# A minibinder against an HTH arsR-type domain-containing protein

The target, an HTH arsR-type domain-containing protein from Micromonosporaceae: MAGQTFLEADSVAAAALLGAIASPVRWRLLAFLADGATRCVCELQPVAAVPTGLLSYHLRVLREAGLVRATRRGTRVYYTIVADLPEQLHRALPAPGYACADPSVDEAVTR

The starting design, a 74-residue minibinder: SEEAELRPSEEDVEFFSRQLFRFMEALGRKFGERSPFLRRYMARSEADRRRQAREMGRIIARVDRARRVAAARQ

Here is the predicted structure of the unmutated complex.
Amino acid sequence: MAGQTFLEADSVAAAALLGAIASPVRWRLLAFLADGATRCVCELQPVAAVPTGLLSYHLRVLREAGLVRATRRGTRVYYTIVADLPEQLHRALPAPGYACADPSVDEAVTR
Amino acid sequence: SEEAELRPSEEDVEFFSRQLFRFMEALGRKFGERSPFLRRYMARSEADRRRQAREMGRIIARVDRARRVAAARQ
Repeated sequence: MAGQTFLEADSVAAAALLGAIASPVRWRLLAFLADGATRCVCELQPVAAVPTGLLSYHLRVLREAGLVRATRRGTRVYYTIVADLPEQLHRALPAPGYACADPSVDEAVTR
Repeated sequence: SEEAELRPSEEDVEFFSRQLFRFMEALGRKFGERSPFLRRYMARSEADRRRQAREMGRIIARVDRARRVAAARQ
């Protein structure tokens, strides 16, 4: 088995997720995308309420953390929420209900 | 003091808790049938979901505070 037995990924992934969501601007963007719609940058600008360069930075942080997907359609870039974000949050942020025999947790730990 | 600087305000905790709760509820209602995790999450009582959002929101607020303090020192 050439796989990694070192479980560093769980801790690193949790830290990256927390860094990405610990921002009021990024949380406003995520909340706006939470209905699952695909939104263009023009729709995200007023929600973020920051200059264009900072919006680009915040969207890059979310995309690199795997929380949103970017798709180019013609000259426009569109963003949508990644469907497994709620699972990532519960994996990274322990809570009383997390230990209730969720099989997906075991799969994440072994990888 | 650094200890006081790292403690998030109650207002920040409430903000992140509220946003997280709204976010999870919106995804649960929209995608609950397509996600086994969200189905199980929405099957929990609302009180449990709110409590979890507050616990998670507190963690997020602490991380946000720590990052702001670090940025201010640069």

All structures and binding effects described here are computed; none has been measured.

## The site

In the starting model, binder helix 2 runs past target P24 and W27 and sets its own F23 among target W27, L30, A34, I81, L85 and L89. Helix 3 brings binder F37 and L38 against target P86. Helix 4 stretches from target H90, through L93, to L18 and A22. The site is largely nonpolar.

Each step mutates the best design so far, called the reference, and is judged against it. All mutations are in the binder.

## The faces of helices 2 and 4

The first step is Q19T, and its predicted association with the target is strongly disfavored relative to the reference. Binder Q19, in helix 2, lies against target W27, whereas the variant cannot be placed reliably. Threonine is shorter and branches near the backbone, so it may fail to meet the indole ring in this arrangement.

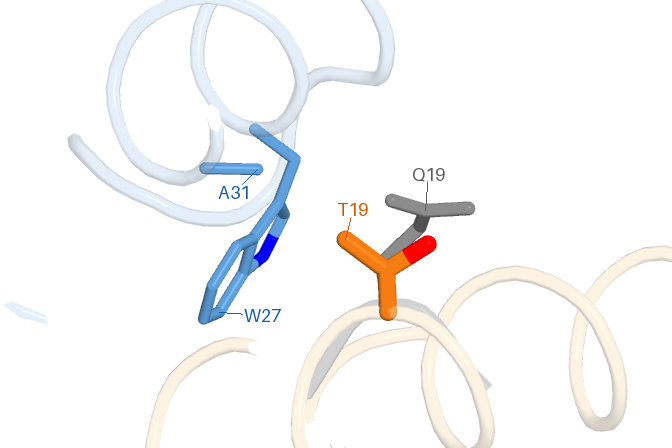
Q19T, with the old side chain in gray, the new one in orange, and target W27 and A31 in blue. Only one of the repeated predictions is pictured each time, with dashes for its possible hydrogen bonds; the text counts only contacts that most of the models share.

The R67Q variant is predicted to bind about as well, and is not kept. Binder R67, in helix 4, rests on target G19, close to the like charge of target R26. Glutamine removes that charge but only grazes target G19 and A22, so any electrostatic relief may be offset by lost packing.

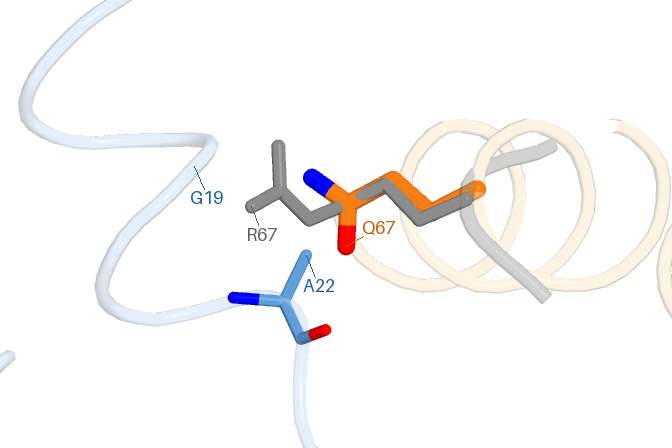
R67Q beside target G19 and A22.

Once F15I+Q52L is made, the modelled interaction is severely undermined. Binder F15 in helix 2 covers target P24, while binder Q52 in helix 4 hydrogen-bonds to target H90 and touches A95. No dependable complex emerges for the variant, and this step cannot separate the loss of a ring from the loss of an amide.

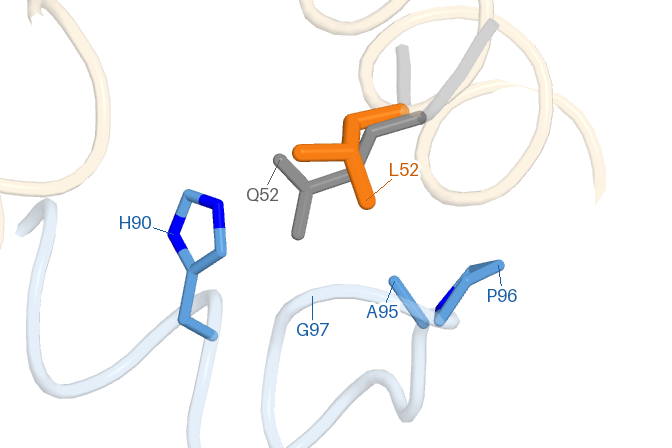
Q52L, with the variant laid onto the reference pose, near target H90, A95, P96 and G97.

## The surface around target P86 and H90

The computed effect of F23L+F37Y is reduced target engagement, with the binder's placement left uncertain. In the reference, binder F23 fills the hydrophobic cluster between target W27 and L89, and binder F37 lies on target P86, E87 and H90. Leucine may underfill the cluster, although the added hydroxyl at position 37 could also contribute.

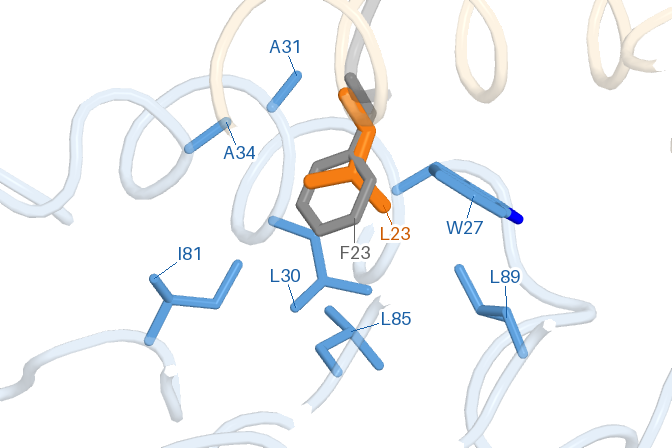
F23L among target W27, L30, A31, A34, I81, L85 and L89.

For M24Q+F31I, both in helix 2, the predicted verdict is detrimental. Binder M24 meets target P86 and binder F31 meets target G36, but the variant has no trustworthy pose for comparison. A polar amide may suit the proline ring poorly, or isoleucine may lack the reach of phenylalanine.

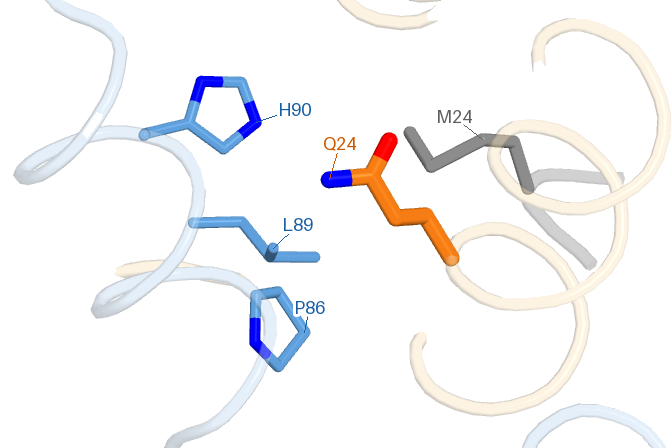
M24Q near target P86, L89 and H90.

With Q52L alone, the predicted association is strongly disfavored, so this mutation does not need F15I to do harm. Again the binder finds no convincing placement. Leucine cannot reproduce the hydrogen bond from binder Q52 to target H90, which suggests that a purely aliphatic side chain is a poor match here.

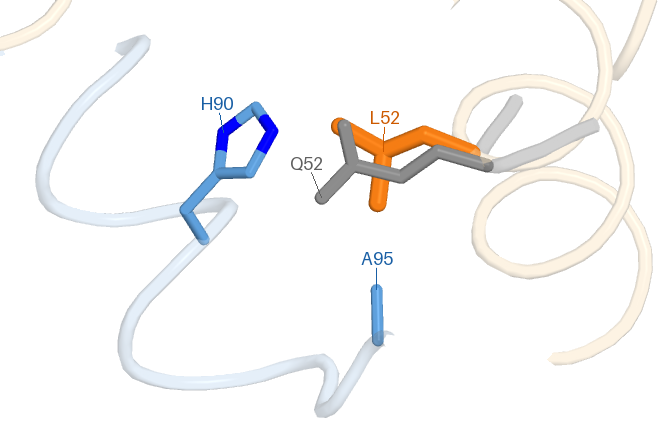
Q52L, with the variant superimposed on the reference pose, beside target H90 and A95.

The F16E+F37L variant is predicted to bind far worse, and its geometry is unresolved. Binder F16 in helix 2 had covered target S23 and P24, and binder F37 the patch around target P86. Both rings are gone, and glutamate is costly to strip of water, so either mutation could be responsible. The starting design remains the reference.

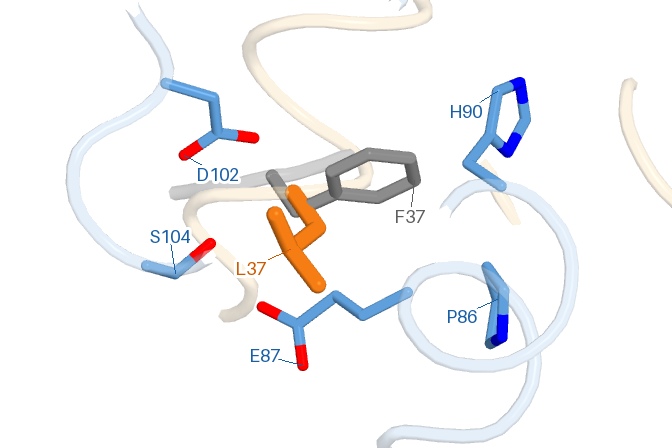
F37L, with the variant laid onto the reference pose, near target P86, E87 and H90.

## The target's A22–S23 loop and the edges of the site

Once F16Y+Q52Y is made, the modelled interaction is strengthened, and this variant becomes the reference. Binder Y16 lies against target A22, S23 and W27 and hydrogen-bonds to the S23 backbone. Binder Y52 gives up target H90 for Y98 and C100. Elsewhere, binder L27 and F31 both reach target I81. Tyrosine offers a broad ring with a polar tip, which plausibly suits these loops, but neither mutation can claim the gain alone.

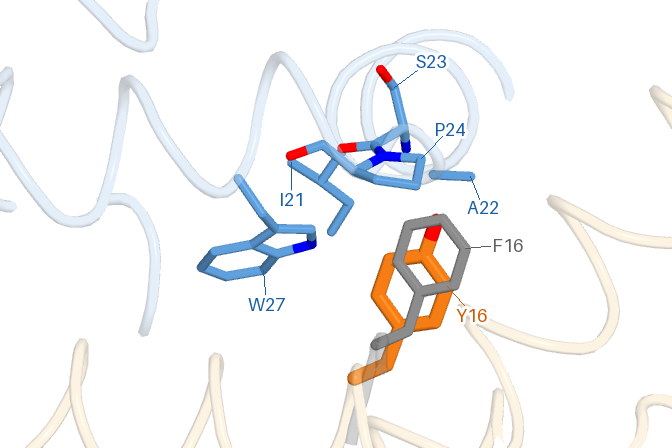
F16Y beside target I21, A22, S23, P24 and W27.

The effect of L38S is a drop in predicted engagement. Binder L38 in helix 3 presses on target P86, which serine scarcely reaches. The likely cost is the loss of nonpolar cover over the proline.

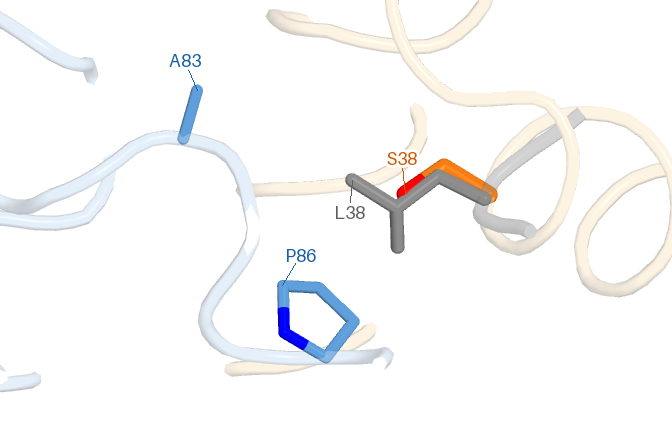
L38S near target A83 and P86.

Y16D+D48E is computed to be highly detrimental. Binder D16 loses the backbone hydrogen bond to target S23 and only brushes W27. In helix 4, binder D48 had a marginal contact with target Y98, and E48 has no steady partner. The binder shifts, gaining contacts at target P96 while its F23 and L27 leave target I81. Replacing the ring at 16 with a short acid is the likelier cause, though it is not isolated.

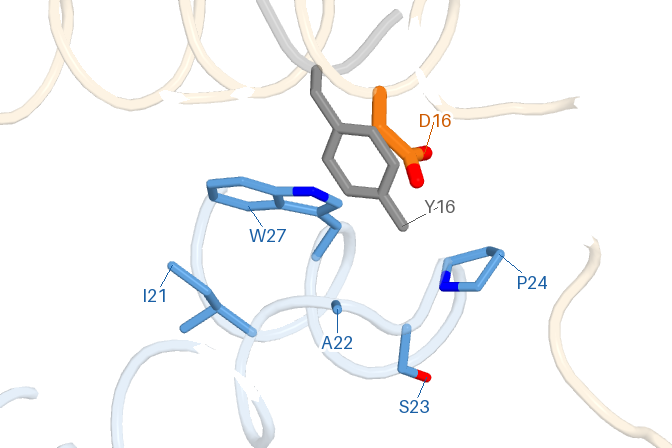
Y16D beside target I21, A22, S23, P24 and W27.

When R67Q is made in the present reference, the predicted association is favored, and the mutation is carried forward. Where binder R67 simply rested on target G19, Q67 hydrogen-bonds to the backbone of target A22. Binder M56 also gains target L89, while binder R44 loses target C100. The same mutation made no such bond when it was neutral, so its value seems to depend on how the rest of the binder positions the amide.

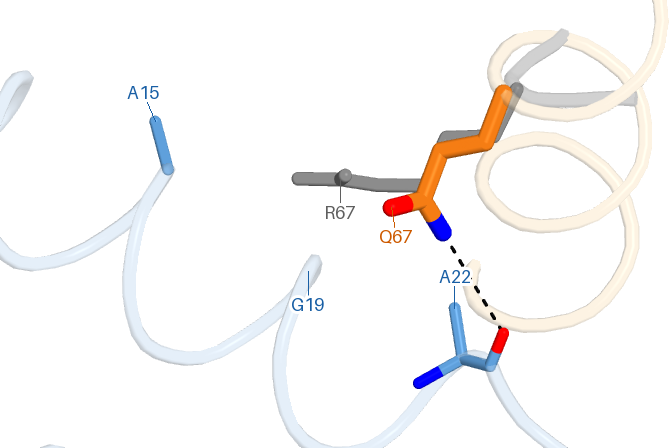
R67Q near target A15, G19 and A22.

The F31Y variant is expected to bind about as well, and the reference stands. Binder F31 touches target G36, I81 and A83; tyrosine keeps only A83, and binder L27 also leaves target I81. The contacts do not explain why these losses are tolerated.

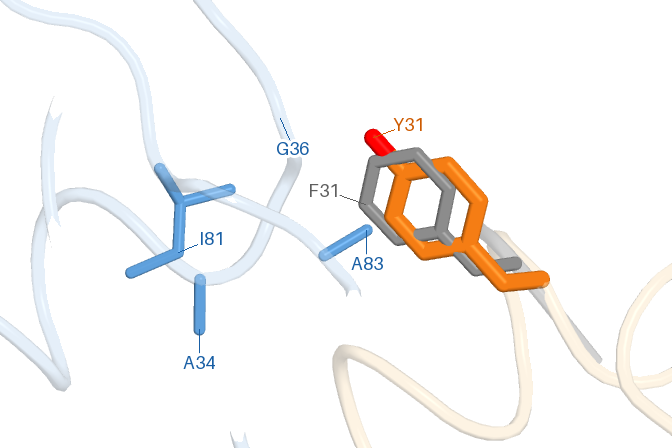
F31Y among target A34, G36, I81 and A83.

With Y16F+F37G, the modelled interaction is greatly undermined. Binder F16 keeps the ring contacts but loses the hydrogen bond to target S23. Binder G37 barely reaches target P86 and E87 and abandons H90, while helix 2 loses contacts with target P86 and A34. Glycine removes a large surface and tends to destabilize helices, making it the more probable cause.

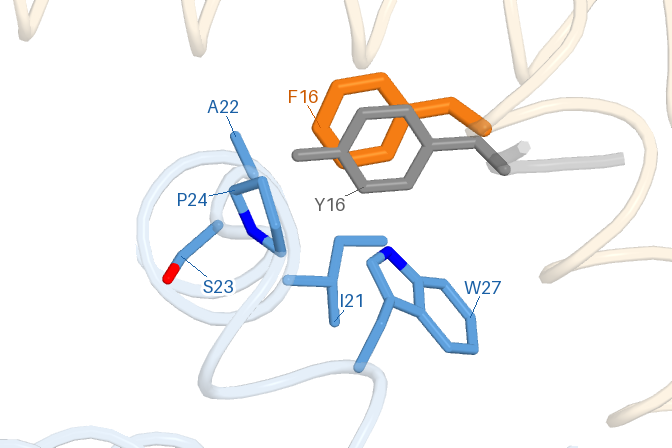
Y16F against target I21, A22, S23, P24 and W27.

## Target W27 and the loop around P96

The effect of L20G+R44M is improved predicted engagement, and both mutations enter the reference. Binder L20 in helix 2 had touched target W27 and L89, whereas glycine only skims W27. In a binder loop, R44 had no steady partner, but M44 lies on target P96 and G97.

The pose shifts as well. The backbone of binder Y16 gains a hydrogen bond to target W27, and binder F23 gains target A31 and L89, while some helix 2 contacts with target I81 and P86 disappear. Removing bulk may let the helix settle differently while methionine covers the proline, but their shares are unknown.

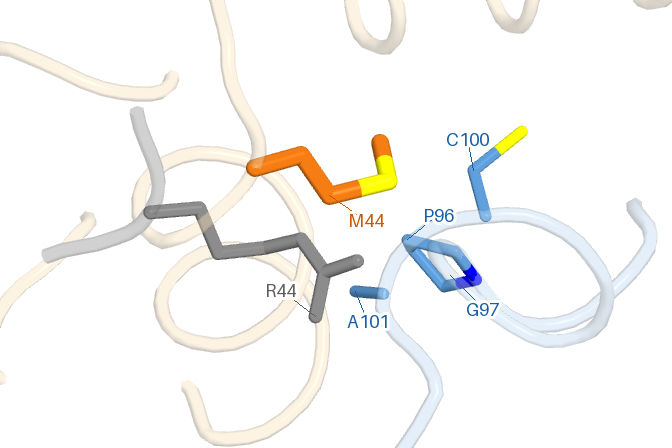
R44M near target P96, G97, C100 and A101.

For G20R+Y52L, the predicted verdict is strongly detrimental, and no reliable pose remains. In the reference, binder Y52 now hydrogen-bonds to the backbone of target P94 and rests on P96. Leucine cannot make that bond, echoing Q52L. Arginine at binder position 20 may also crowd target W27.

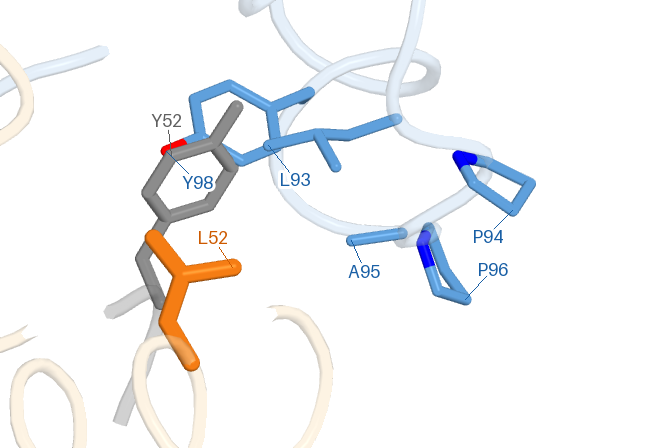
Y52L beside target L93, P94, A95, P96 and Y98.

For the binder carrying I59L, the computed association is on par with the reference, which is retained. Binder I59 in helix 4 touches target L18, L93 and P94, and leucine keeps only L18, while binder Y16 picks up target P24. This position appears to accept either aliphatic shape.

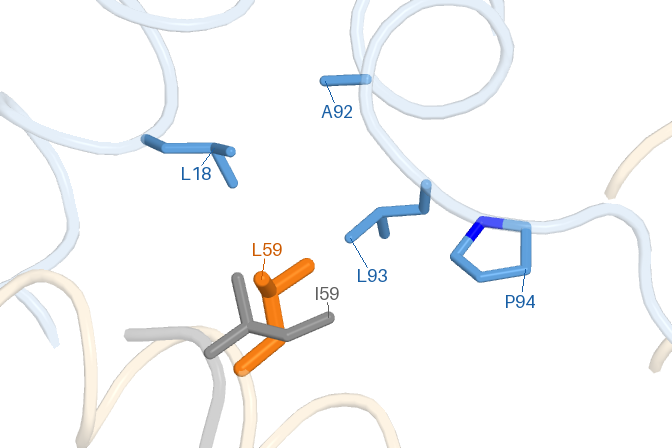
I59L among target L18, A92, L93 and P94.

The Y16F+F37Y variant is predicted to bind about as well, and is not adopted. Binder F16 loses the bond to target S23 but still covers S23, P24 and W27, and its backbone bond to W27 survives. Binder Y37, like F37, meets target P86, L89, H90 and P96. Unless the two mutations offset each other, the rings matter more than the hydroxyls, which supports blaming glycine in Y16F+F37G.

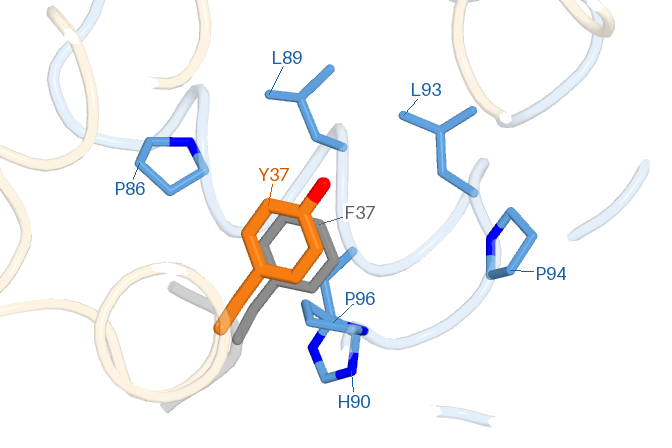
F37Y near target P86, L89, H90 and P96.

Once Q19T is made in this reference, the modelled interaction is strengthened, and the mutation is kept. Binder T19 lies on target W27 as Q19 did, and binder M44 loses target G97, so the contacts do not account for the gain. The same mutation was very damaging in the starting design; perhaps the shift that accompanied L20G+R44M lets a shorter side chain fit against the indole.

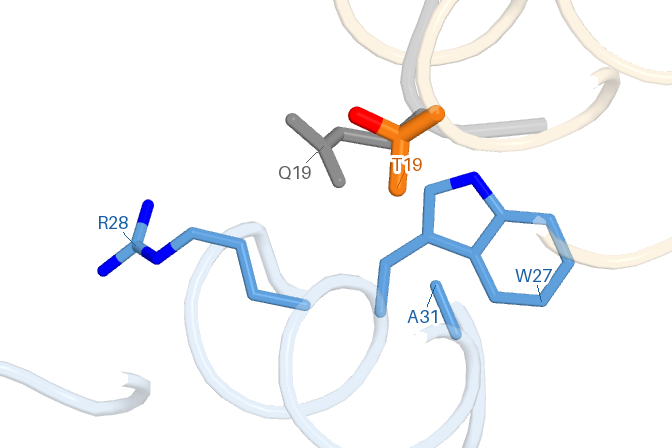
Q19T beside target W27, R28 and A31.

## The interface as a whole

The best design carries F16Y+Q19T+L20G+R44M+Q52Y+R67Q. It is predicted to bind far better than the starting design, and its interface is modelled with confidence.

Its sequence is: SEEAELRPSEEDVEFYSRTGFRFMEALGRKFGERSPFLRRYMAMSEADRRRYAREMGRIIARVDRAQRVAAARQ

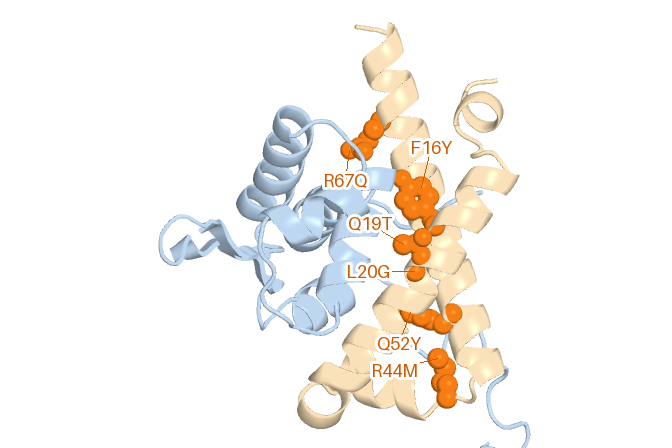
The final complex, with the target in pale blue, the binder in pale orange, and side chains that differ from the start as orange spheres.

The predictions favor a binder that surrounds target W27 with nonpolar surface, supplied here by binder F15, Y16, T19, F23, M56 and I60. Aromatic rings appear to suit binder position 16, over target S23 and P24; position 23, in the hydrophobic cluster; and position 37, between target P86 and P96. That evidence comes from paired mutations. Binder L38 provides nonpolar cover for target P86, as binder M44 does for target P96.

At the edges, the favored side chains bond to the target's backbone: tyrosine at binder position 52 to target P94, and glutamine at 67 to target G19 and A22. Binder positions 31 and 59 tolerate the conservative changes F31Y and I59L.

The predictions argue against leucine at binder position 52 and serine at 38. Less directly, they disfavor an acid at 16, arginine at 20, and loss of the ring at 23 or 37. Threonine at 19 and glutamine at 67 are favored only after other changes, so each should be judged in the pose that the rest of the binder adopts.